The chemical problem at this site is variety within a small area. The target offers a mostly nonpolar helical surface (Pro34, Val37 and Leu96, with Ser38, Gly41 and Ser42 close by) beside a loop that carries two acids, Asp44 and Asp48, along with Tyr46, Trp47 and Met49. A binder has to bury greasy side chains against the first part while answering charge and exposed backbone in the second. The target is a reverse transcriptase zinc-binding domain-containing protein from the grass Brachypodium distachyon, and the sequence shown may be only one domain of it. The binder is a nanobody, which reaches the target through three variable loops. Its residues are numbered sequentially along the chain, not by an antibody scheme. All structures here are modelled, and whether an edit helps, hurts or leaves binding alone was judged by computation, not by experiment.

Target sequence: MMNRRHCNRSDNSSCKLCLLNVLEDCDHLFFTCPFSVSCWGSLDIYWDMSMDIRDRVRAAKASFSGPSFIMIFLCAAWHIWKQRNSFIFDRSPPSLSSWFAGFKQELFLLSHRIKENHRSILLAWL
Starting binder sequence: DVQLQESGGGLVQAGGSLRLSCAASGSSGDIIIMGWWRQAPGKEREFVARIFVDGPHQLADSVKGRFTISIDSAENTLALQMNRLKPEDTAVYYCFAYGARKYWGQGTQVTVSS

A model of the two together, with the target as the first chain:
Amino acid sequence: MMNRRHCNRSDNSSCKLCLLNVLEDCDHLFFTCPFSVSCWGSLDIYWDMSMDIRDRVRAAKASFSGPSFIMIFLCAAWHIWKQRNSFIFDRSPPSLSSWFAGFKQELFLLSHRIKENHRSILLAWL
Amino acid sequence: DVQLQESGGGLVQAGGSLRLSCAASGSSGDIIIMGWWRQAPGKEREFVARIFVDGPHQLADSVKGRFTISIDSAENTLALQMNRLKPEDTAVYYCFAYGARKYWGQGTQVTVSS
Repeated sequence: MMNRRHCNRSDNSSCKLCLLNVLEDCDHLFFTCPFSVSCWGSLDIYWDMSMDIRDRVRAAKASFSGPSFIMIFLCAAWHIWKQRNSFIFDRSPPSLSSWFAGFKQELFLLSHRIKENHRSILLAWL
Repeated sequence: DVQLQESGGGLVQAGGSLRLSCAASGSSGDIIIMGWWRQAPGKEREFVARIFVDGPHQLADSVKGRFTISIDSAENTLALQMNRLKPEDTAVYYCFAYGARKYWGQGTQVTVSS
């Protein structure tokens, strides 16, 4: 089933929920857009765009010195999406400081769902 | 390709100041992030400061209030003003740039004597 009706765009091929196709269709939004690059860089995450999405994420994970990479990646990407939507629907310009504040707060809340040893490391990194 | 050349390192007394510079040459138009990392003897390379082309900057907690990062867009030069230096700031300082990929300078030694 193609993604249809997200963000009130009918039959939009830029679906966020189709992971492999969305990331290929949304490579700019999440990986190469200067705003998004700034978000990733503030977390010391840098992408090798010569790789496909699976290898790109695996390589970034291997280079990442912090804990819980997949949780951090998904949370950070989600907040990039929220900044995009706020710009489109509320005319709020993207803001690195706003993104970072929202990312930190949500990651802190999510930390209560993981094992104690991993939570301690994550909070120290945060 | 981007080439990074650091300058301005040296020996300074504790409490003193230094200004590091990093000249970027080559196809630098795609650079979005520039910054400084440092590596002390026997330690891992650590983040010091970064600046995003169109605005914000971030500083490591250990240097906030003492270091300032800036870009001279006319000269395509990254600067790090280091004030109130401490012996703990002794390290090799590396210029860093990122756009399509990572670029590192060769490093410049900063030594802070007590």

The first candidate carries F52L + Y98N, in the second and third loops. This variant shows far poorer predicted binding, so the starting design remains the best design so far. In that design, the binder's Phe52 packs on the target's Ser38, Ser42 and Leu96, while Tyr98 packs on Val37 and Tyr46 and hydrogen-bonds to the backbone of Trp47. With both edits, the model cannot place the complex reliably, so the new contacts are unknown. Both edits remove an aromatic ring, which may matter, but their effects cannot be separated here.

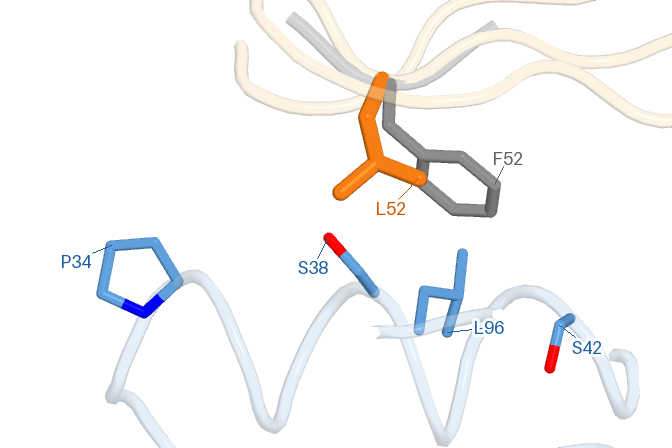
F52L, laid onto the earlier design's pose, near the target's Pro34, Ser38, Ser42 and Leu96; old side chain gray, new one orange, target residues blue. Dashes in these pictures mark polar contacts in a single prediction; the text counts only contacts that most of the models share.

The next candidate is Y98L + A100E, both in the third loop. In this variant, the binder's hold on the target is predicted to be far weaker, and the best design so far stands. Leu98 is nonpolar like much of its surroundings, but its side chain cannot hydrogen-bond to the backbone of Trp47 as Tyr98 does. Ala100 only grazes Trp47 beforehand. Again no trustworthy pose emerges, and the pair leaves open how much Glu100 contributes.

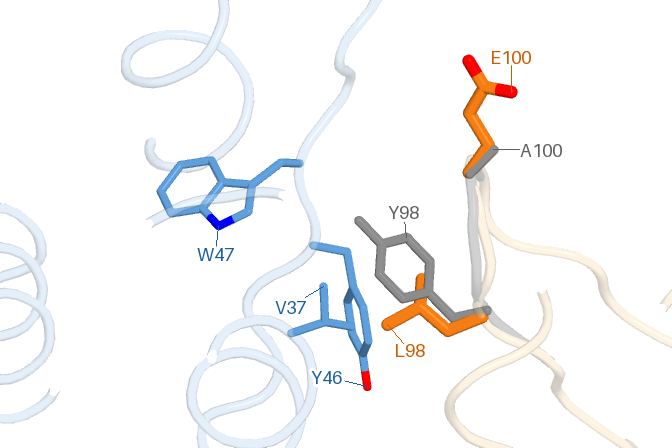
Y98L + A100E, laid onto the earlier design's pose, near the target's Val37, Tyr46 and Trp47.

F96L changes one residue in the third loop. Against the target, this variant is predicted to perform far worse than the best design so far, which is kept. Phe96 packs on the target's Tyr46, ring near ring. Leucine is also nonpolar but has no aromatic ring, a likely reason for the loss, though the model gives no dependable pose in which to see what Leu96 does.

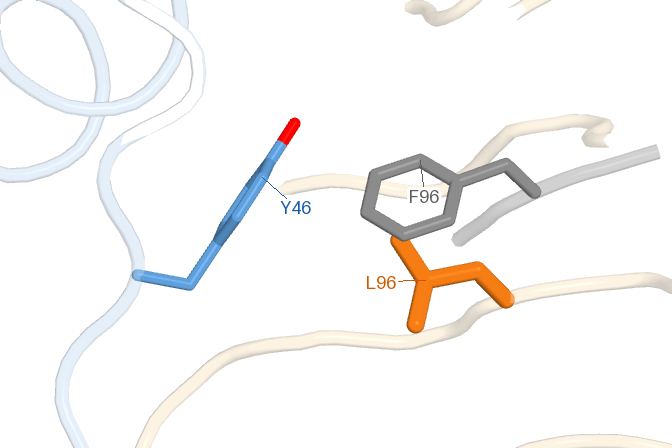
F96L near the target's Tyr46.

I32D + H57I edits the first and second loops. The variant shows far poorer binding in the prediction, and the best design so far is unchanged. Ile32 packs on the target's Pro34 and Val37, whereas His57 has no lasting contact. A charged aspartate is probably a poor match for that nonpolar pair. The complex is not placed with confidence, however, and H57I is not tested separately.

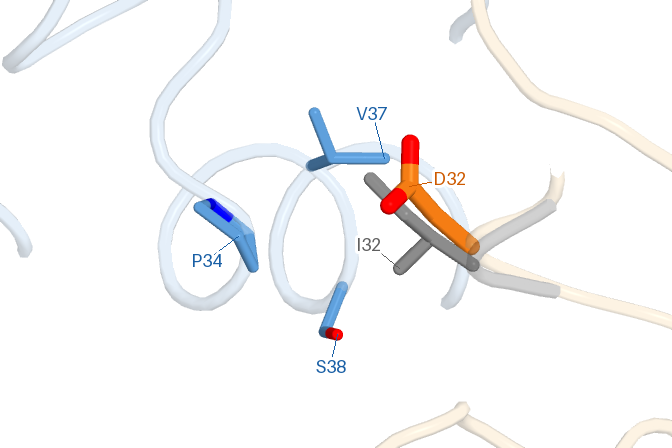
I32D, laid onto the earlier design's pose, near the target's Pro34, Val37 and Ser38.

F52Y keeps the ring at position 52 and adds a hydroxyl. In this variant, the binder's hold on the target is far weaker by prediction, so Phe52 stays. Its contacts are Ser38, Ser42 and Leu96, and with tyrosine they can no longer be modelled reliably. The added polar group may be unwelcome here, which would make an aromatic ring alone insufficient.

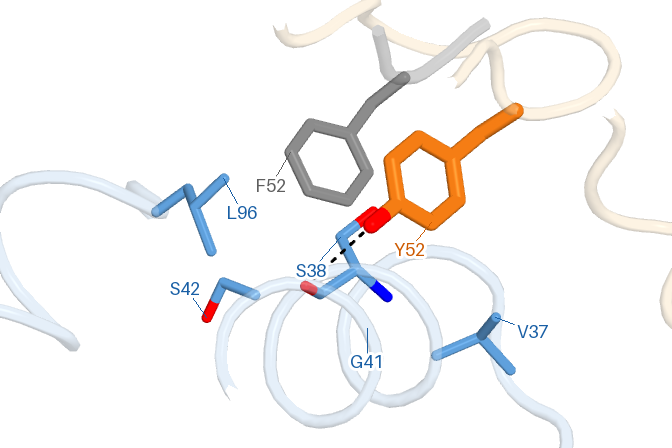
F52Y near the target's Val37, Ser38, Gly41, Ser42 and Leu96.

I33L + F52Y adds a first-loop edit to that same tyrosine. Against the target, this variant is expected to perform far worse than the best design so far, which carries on. Ile33 packs on the target's Val37, and leucine is a close relative in size and polarity. Since F52Y alone already does this badly, the result says little about Leu33, and the uncertain pose adds nothing more.

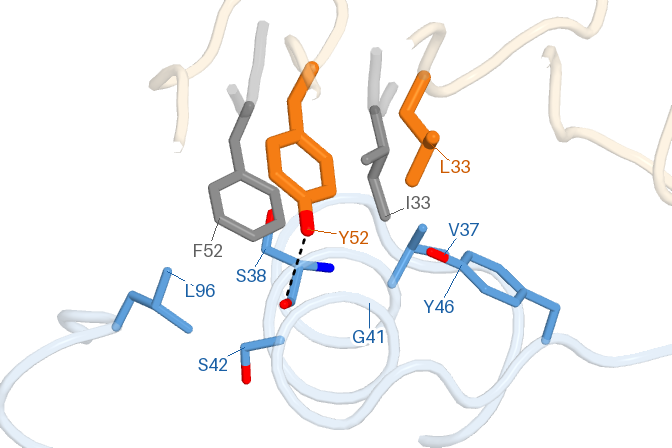
I33L + F52Y near the target's Val37, Ser38, Gly41, Ser42, Tyr46 and Leu96.

F52E puts a negative charge at position 52. The variant shows far poorer computed binding, and the best design so far keeps Phe52. The phenylalanine's packing on Ser38, Ser42 and Leu96 gives way to a complex with no dependable arrangement. Glutamate has neither the ring nor the nonpolar character of phenylalanine, which probably suits it badly to a spot beside Leu96.

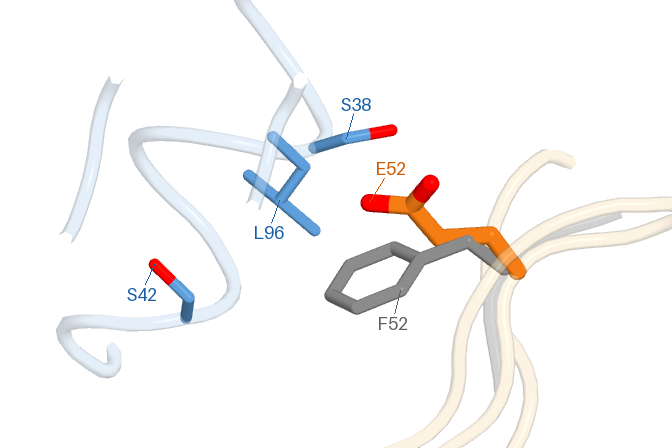
F52E, laid onto the earlier design's pose, near the target's Ser38, Ser42 and Leu96.

R50N shortens a second-loop side chain and removes its charge. In this variant, the binder's hold on the target is predicted to be far weaker, and Arg50 is retained. Arg50 packs on the target's Gly41, hydrogen-bonds to the backbone of Gly41 and Ser42, and forms a salt bridge with Asp44. Asparagine is polar but neutral, so it cannot form that salt bridge. What it does instead is unclear, because the pose is unreliable.

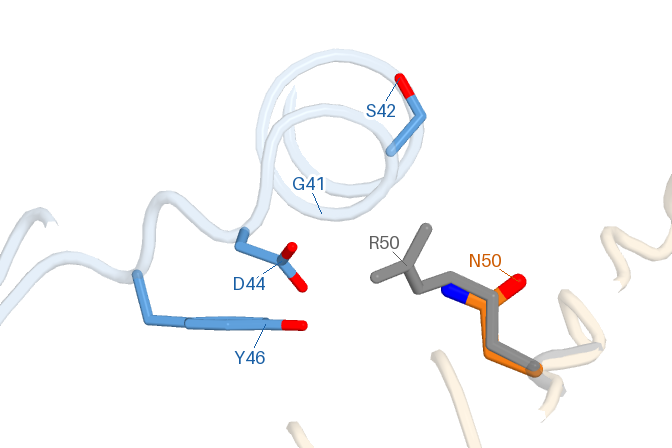
R50N, laid onto the earlier design's pose, near the target's Gly41, Ser42, Asp44 and Tyr46.

A100R places a long, positively charged side chain in the third loop. Against the target, this variant is predicted to perform far better than the best design so far, and it takes over that role. Ala100 merely grazes Trp47. Arg100 packs on Met49, and its backbone hydrogen-bonds to the backbone of Met49. Elsewhere, Gln58 gains a hydrogen bond to Ser42, while Phe52 loses its packing there. The larger side chain probably helps by offering more surface to pack.

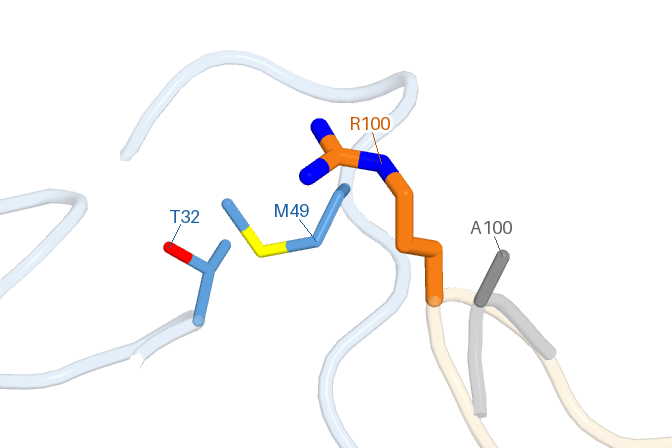
A100R near the target's Thr32 and Met49.

R50L returns to position 50, now with a nonpolar residue. The variant shows far poorer predicted binding, so the design with Arg100 remains the best so far. In it, Arg50 packs on Gly41, hydrogen-bonds to that residue's backbone and to Tyr46, and pairs with Asp44. Leucine can make neither the salt bridge nor those side-chain hydrogen bonds, a likely cost, though no reliable pose shows its actual position.

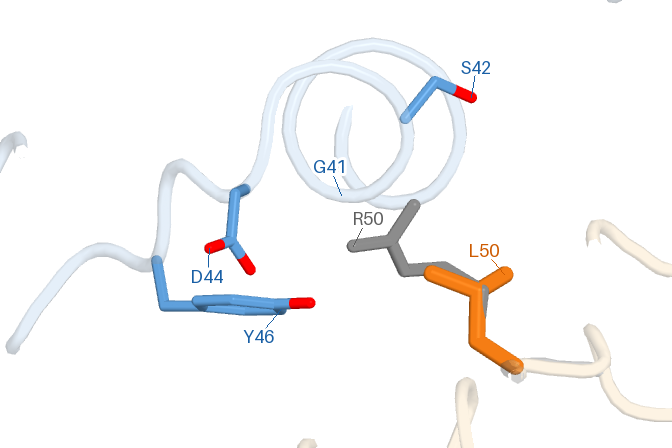
R50L, laid onto the earlier design's pose, near the target's Gly41, Ser42, Asp44 and Tyr46.

I32L exchanges one nonpolar side chain for another of the same size. In this variant, the binder's hold on the target is stronger by prediction, and it becomes the best design so far. Leu32 packs on Pro34 and Val37, just as Ile32 does. Phe52 also picks up packing on Gly41. The direct contacts at position 32 do not explain the gain.

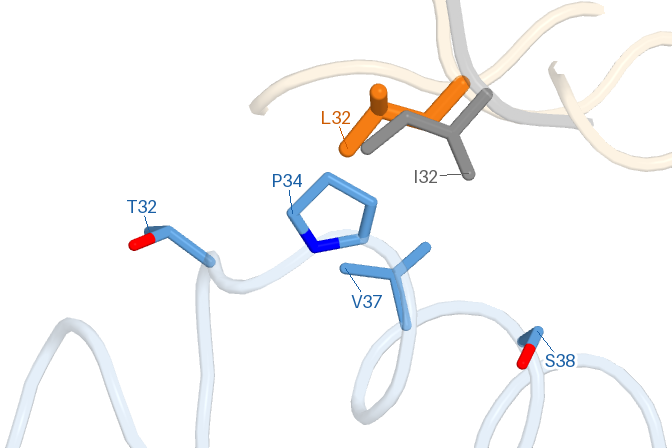
I32L near the target's Thr32, Pro34, Val37 and Ser38.

V53S + R101G edits the second and third loops. Against the target, this variant is predicted to perform worse than the best design so far, which is kept. Val53 has no lasting contact, and Ser53 just brushes Pro34. Arg101 lightly touches Trp47 and Asp48, but Gly101 touches nothing, and neighbouring Arg100 loses both its packing and its backbone hydrogen bond at Met49. Losing a positive charge near Asp48 may contribute, but this pair cannot assign the blame.

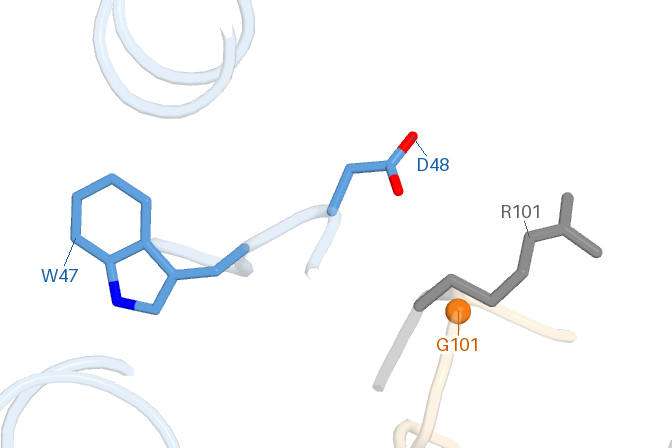
R101G near the target's Trp47 and Asp48.

P56D puts an acid in the second loop. The variant shows roughly unchanged predicted binding, so it is not carried forward. Pro56 packs on Leu96, while Asp56 only skims it. Phe52 regains packing on Ser42, but Gln58 loses its hydrogen bond to Ser42. These gains and losses may roughly cancel.

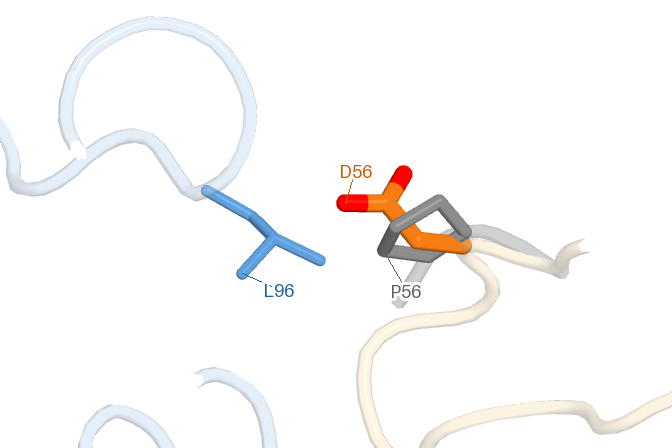
P56D near the target's Leu96.

R101G now appears by itself. In this variant, the binder's hold on the target is predicted to be far weaker, and Arg101 stays. The light contacts with Trp47 and Asp48 vanish, as do both of Arg100's contacts with Met49. So the glycine alone is enough to bring about the losses seen when it was paired with V53S. Glycine's extra backbone flexibility may unsettle the loop.

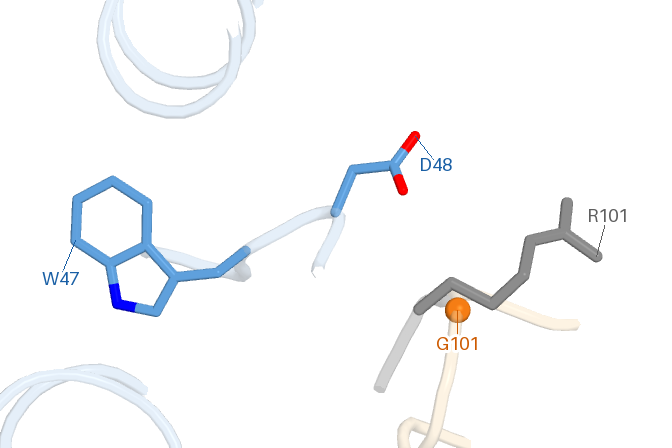
R101G near the target's Trp47 and Asp48.

Y98M tries a long, flexible, nonpolar side chain at position 98. Against the target, this variant is expected to perform far worse than the best design so far, which keeps Tyr98. There the tyrosine packs on Val37, Tyr46 and Trp47 and hydrogen-bonds to the backbone of Trp47. Methionine can still be buried but lacks both the ring and the hydroxyl, a plausible reason for the loss. Its pose is not dependable.

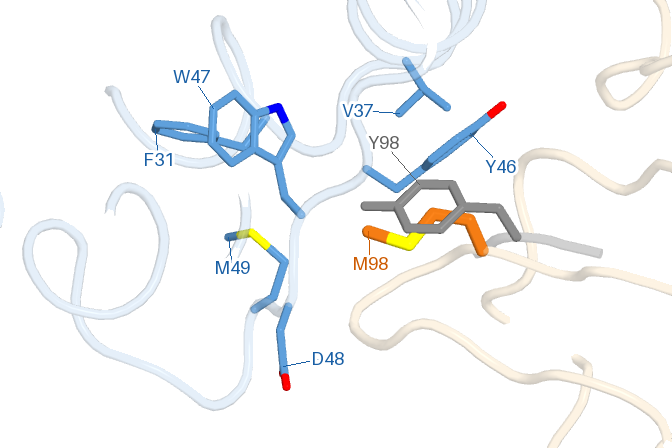
Y98M near the target's Phe31, Val37, Tyr46, Trp47, Asp48 and Met49.

G29S + P56D joins a first-loop edit to the aspartate already seen. The variant shows about the same predicted binding as the best design so far, which is kept. Neither Gly29 nor Ser29 has a lasting contact. The other changes repeat those of P56D alone: weaker touch on Leu96, Phe52 back on Ser42, and Gln58's hydrogen bond to Ser42 gone. Ser29 adds no visible benefit.

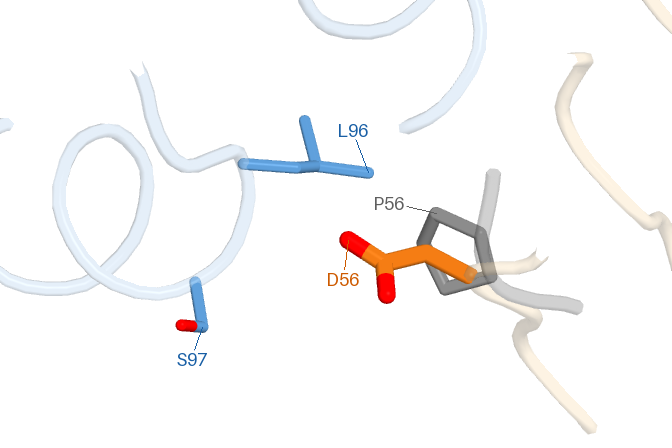
P56D near the target's Leu96 and Ser97.

P56D + G99A pairs that aspartate with a small third-loop edit. In this variant, the binder's hold on the target is predicted to be stronger, and it becomes the best design so far. Asp56 still only skims Leu96, and neither Gly99 nor Ala99 has a lasting contact. Phe52 packs on Ser42, and Gln58 now hydrogen-bonds to the backbone of Ser42. P56D alone is about neutral, so the gain seems to need Ala99, but G99A is never tried alone and the contacts do not show how it would act.

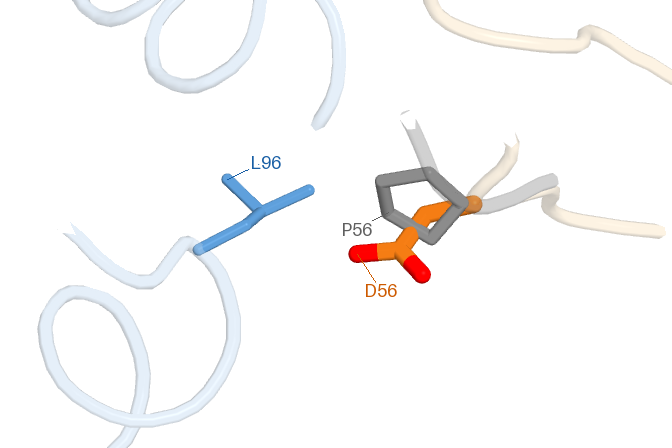
P56D near the target's Leu96.

That last candidate is the overall best, predicted to bind far better than the starting design. It carries I32L, P56D, G99A and A100R.

Final binder sequence: DVQLQESGGGLVQAGGSLRLSCAASGSSGDILIMGWWRQAPGKEREFVARIFVDGDHQLADSVKGRFTISIDSAENTLALQMNRLKPEDTAVYYCFAYARRKYWGQGTQVTVSS

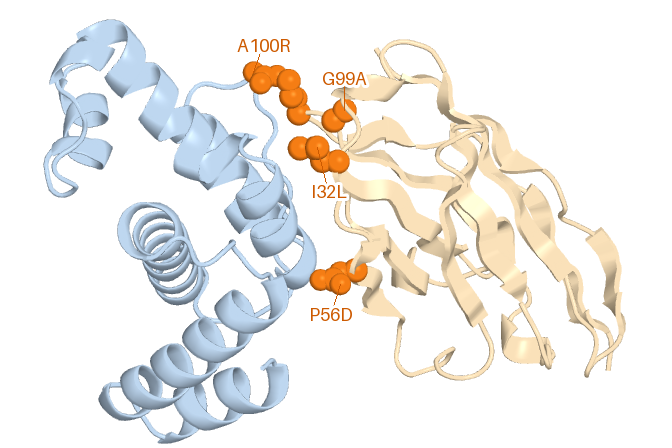
The whole final complex, target pale blue and binder pale orange, with the side chains that differ from the start as orange spheres.

What does this target want from a binder? The predictions favor a nonpolar side chain at position 32 against Pro34 and Val37, with leucine ahead of isoleucine; aspartate fares badly there, though only in a pair. They favor phenylalanine at position 52, against Ser38, Gly41, Ser42 and Leu96, since even tyrosine is heavily penalized. Arginine belongs at position 50, where it meets Asp44, Tyr46 and the backbone of Gly41; neither a neutral polar nor a nonpolar substitute holds up.

In the third loop, the predictions favor phenylalanine at 96 on Tyr46, and tyrosine at 98, which combines a ring with a hydrogen bond to the backbone of Trp47. Arginine at 100 reaches Met49, and arginine at 101, beside Asp48, should not become glycine. Position 56 tolerates proline or aspartate. Alanine at 99 looks promising but is unproven by itself, and leucine at 33 has had no fair test. Gln58 on Ser42 and Lys102 on Tyr46 also belong to the modelled interface, but no edit probes them. Above all, the predictions advise against trimming the aromatic anchors or giving up the positive charge at position 50.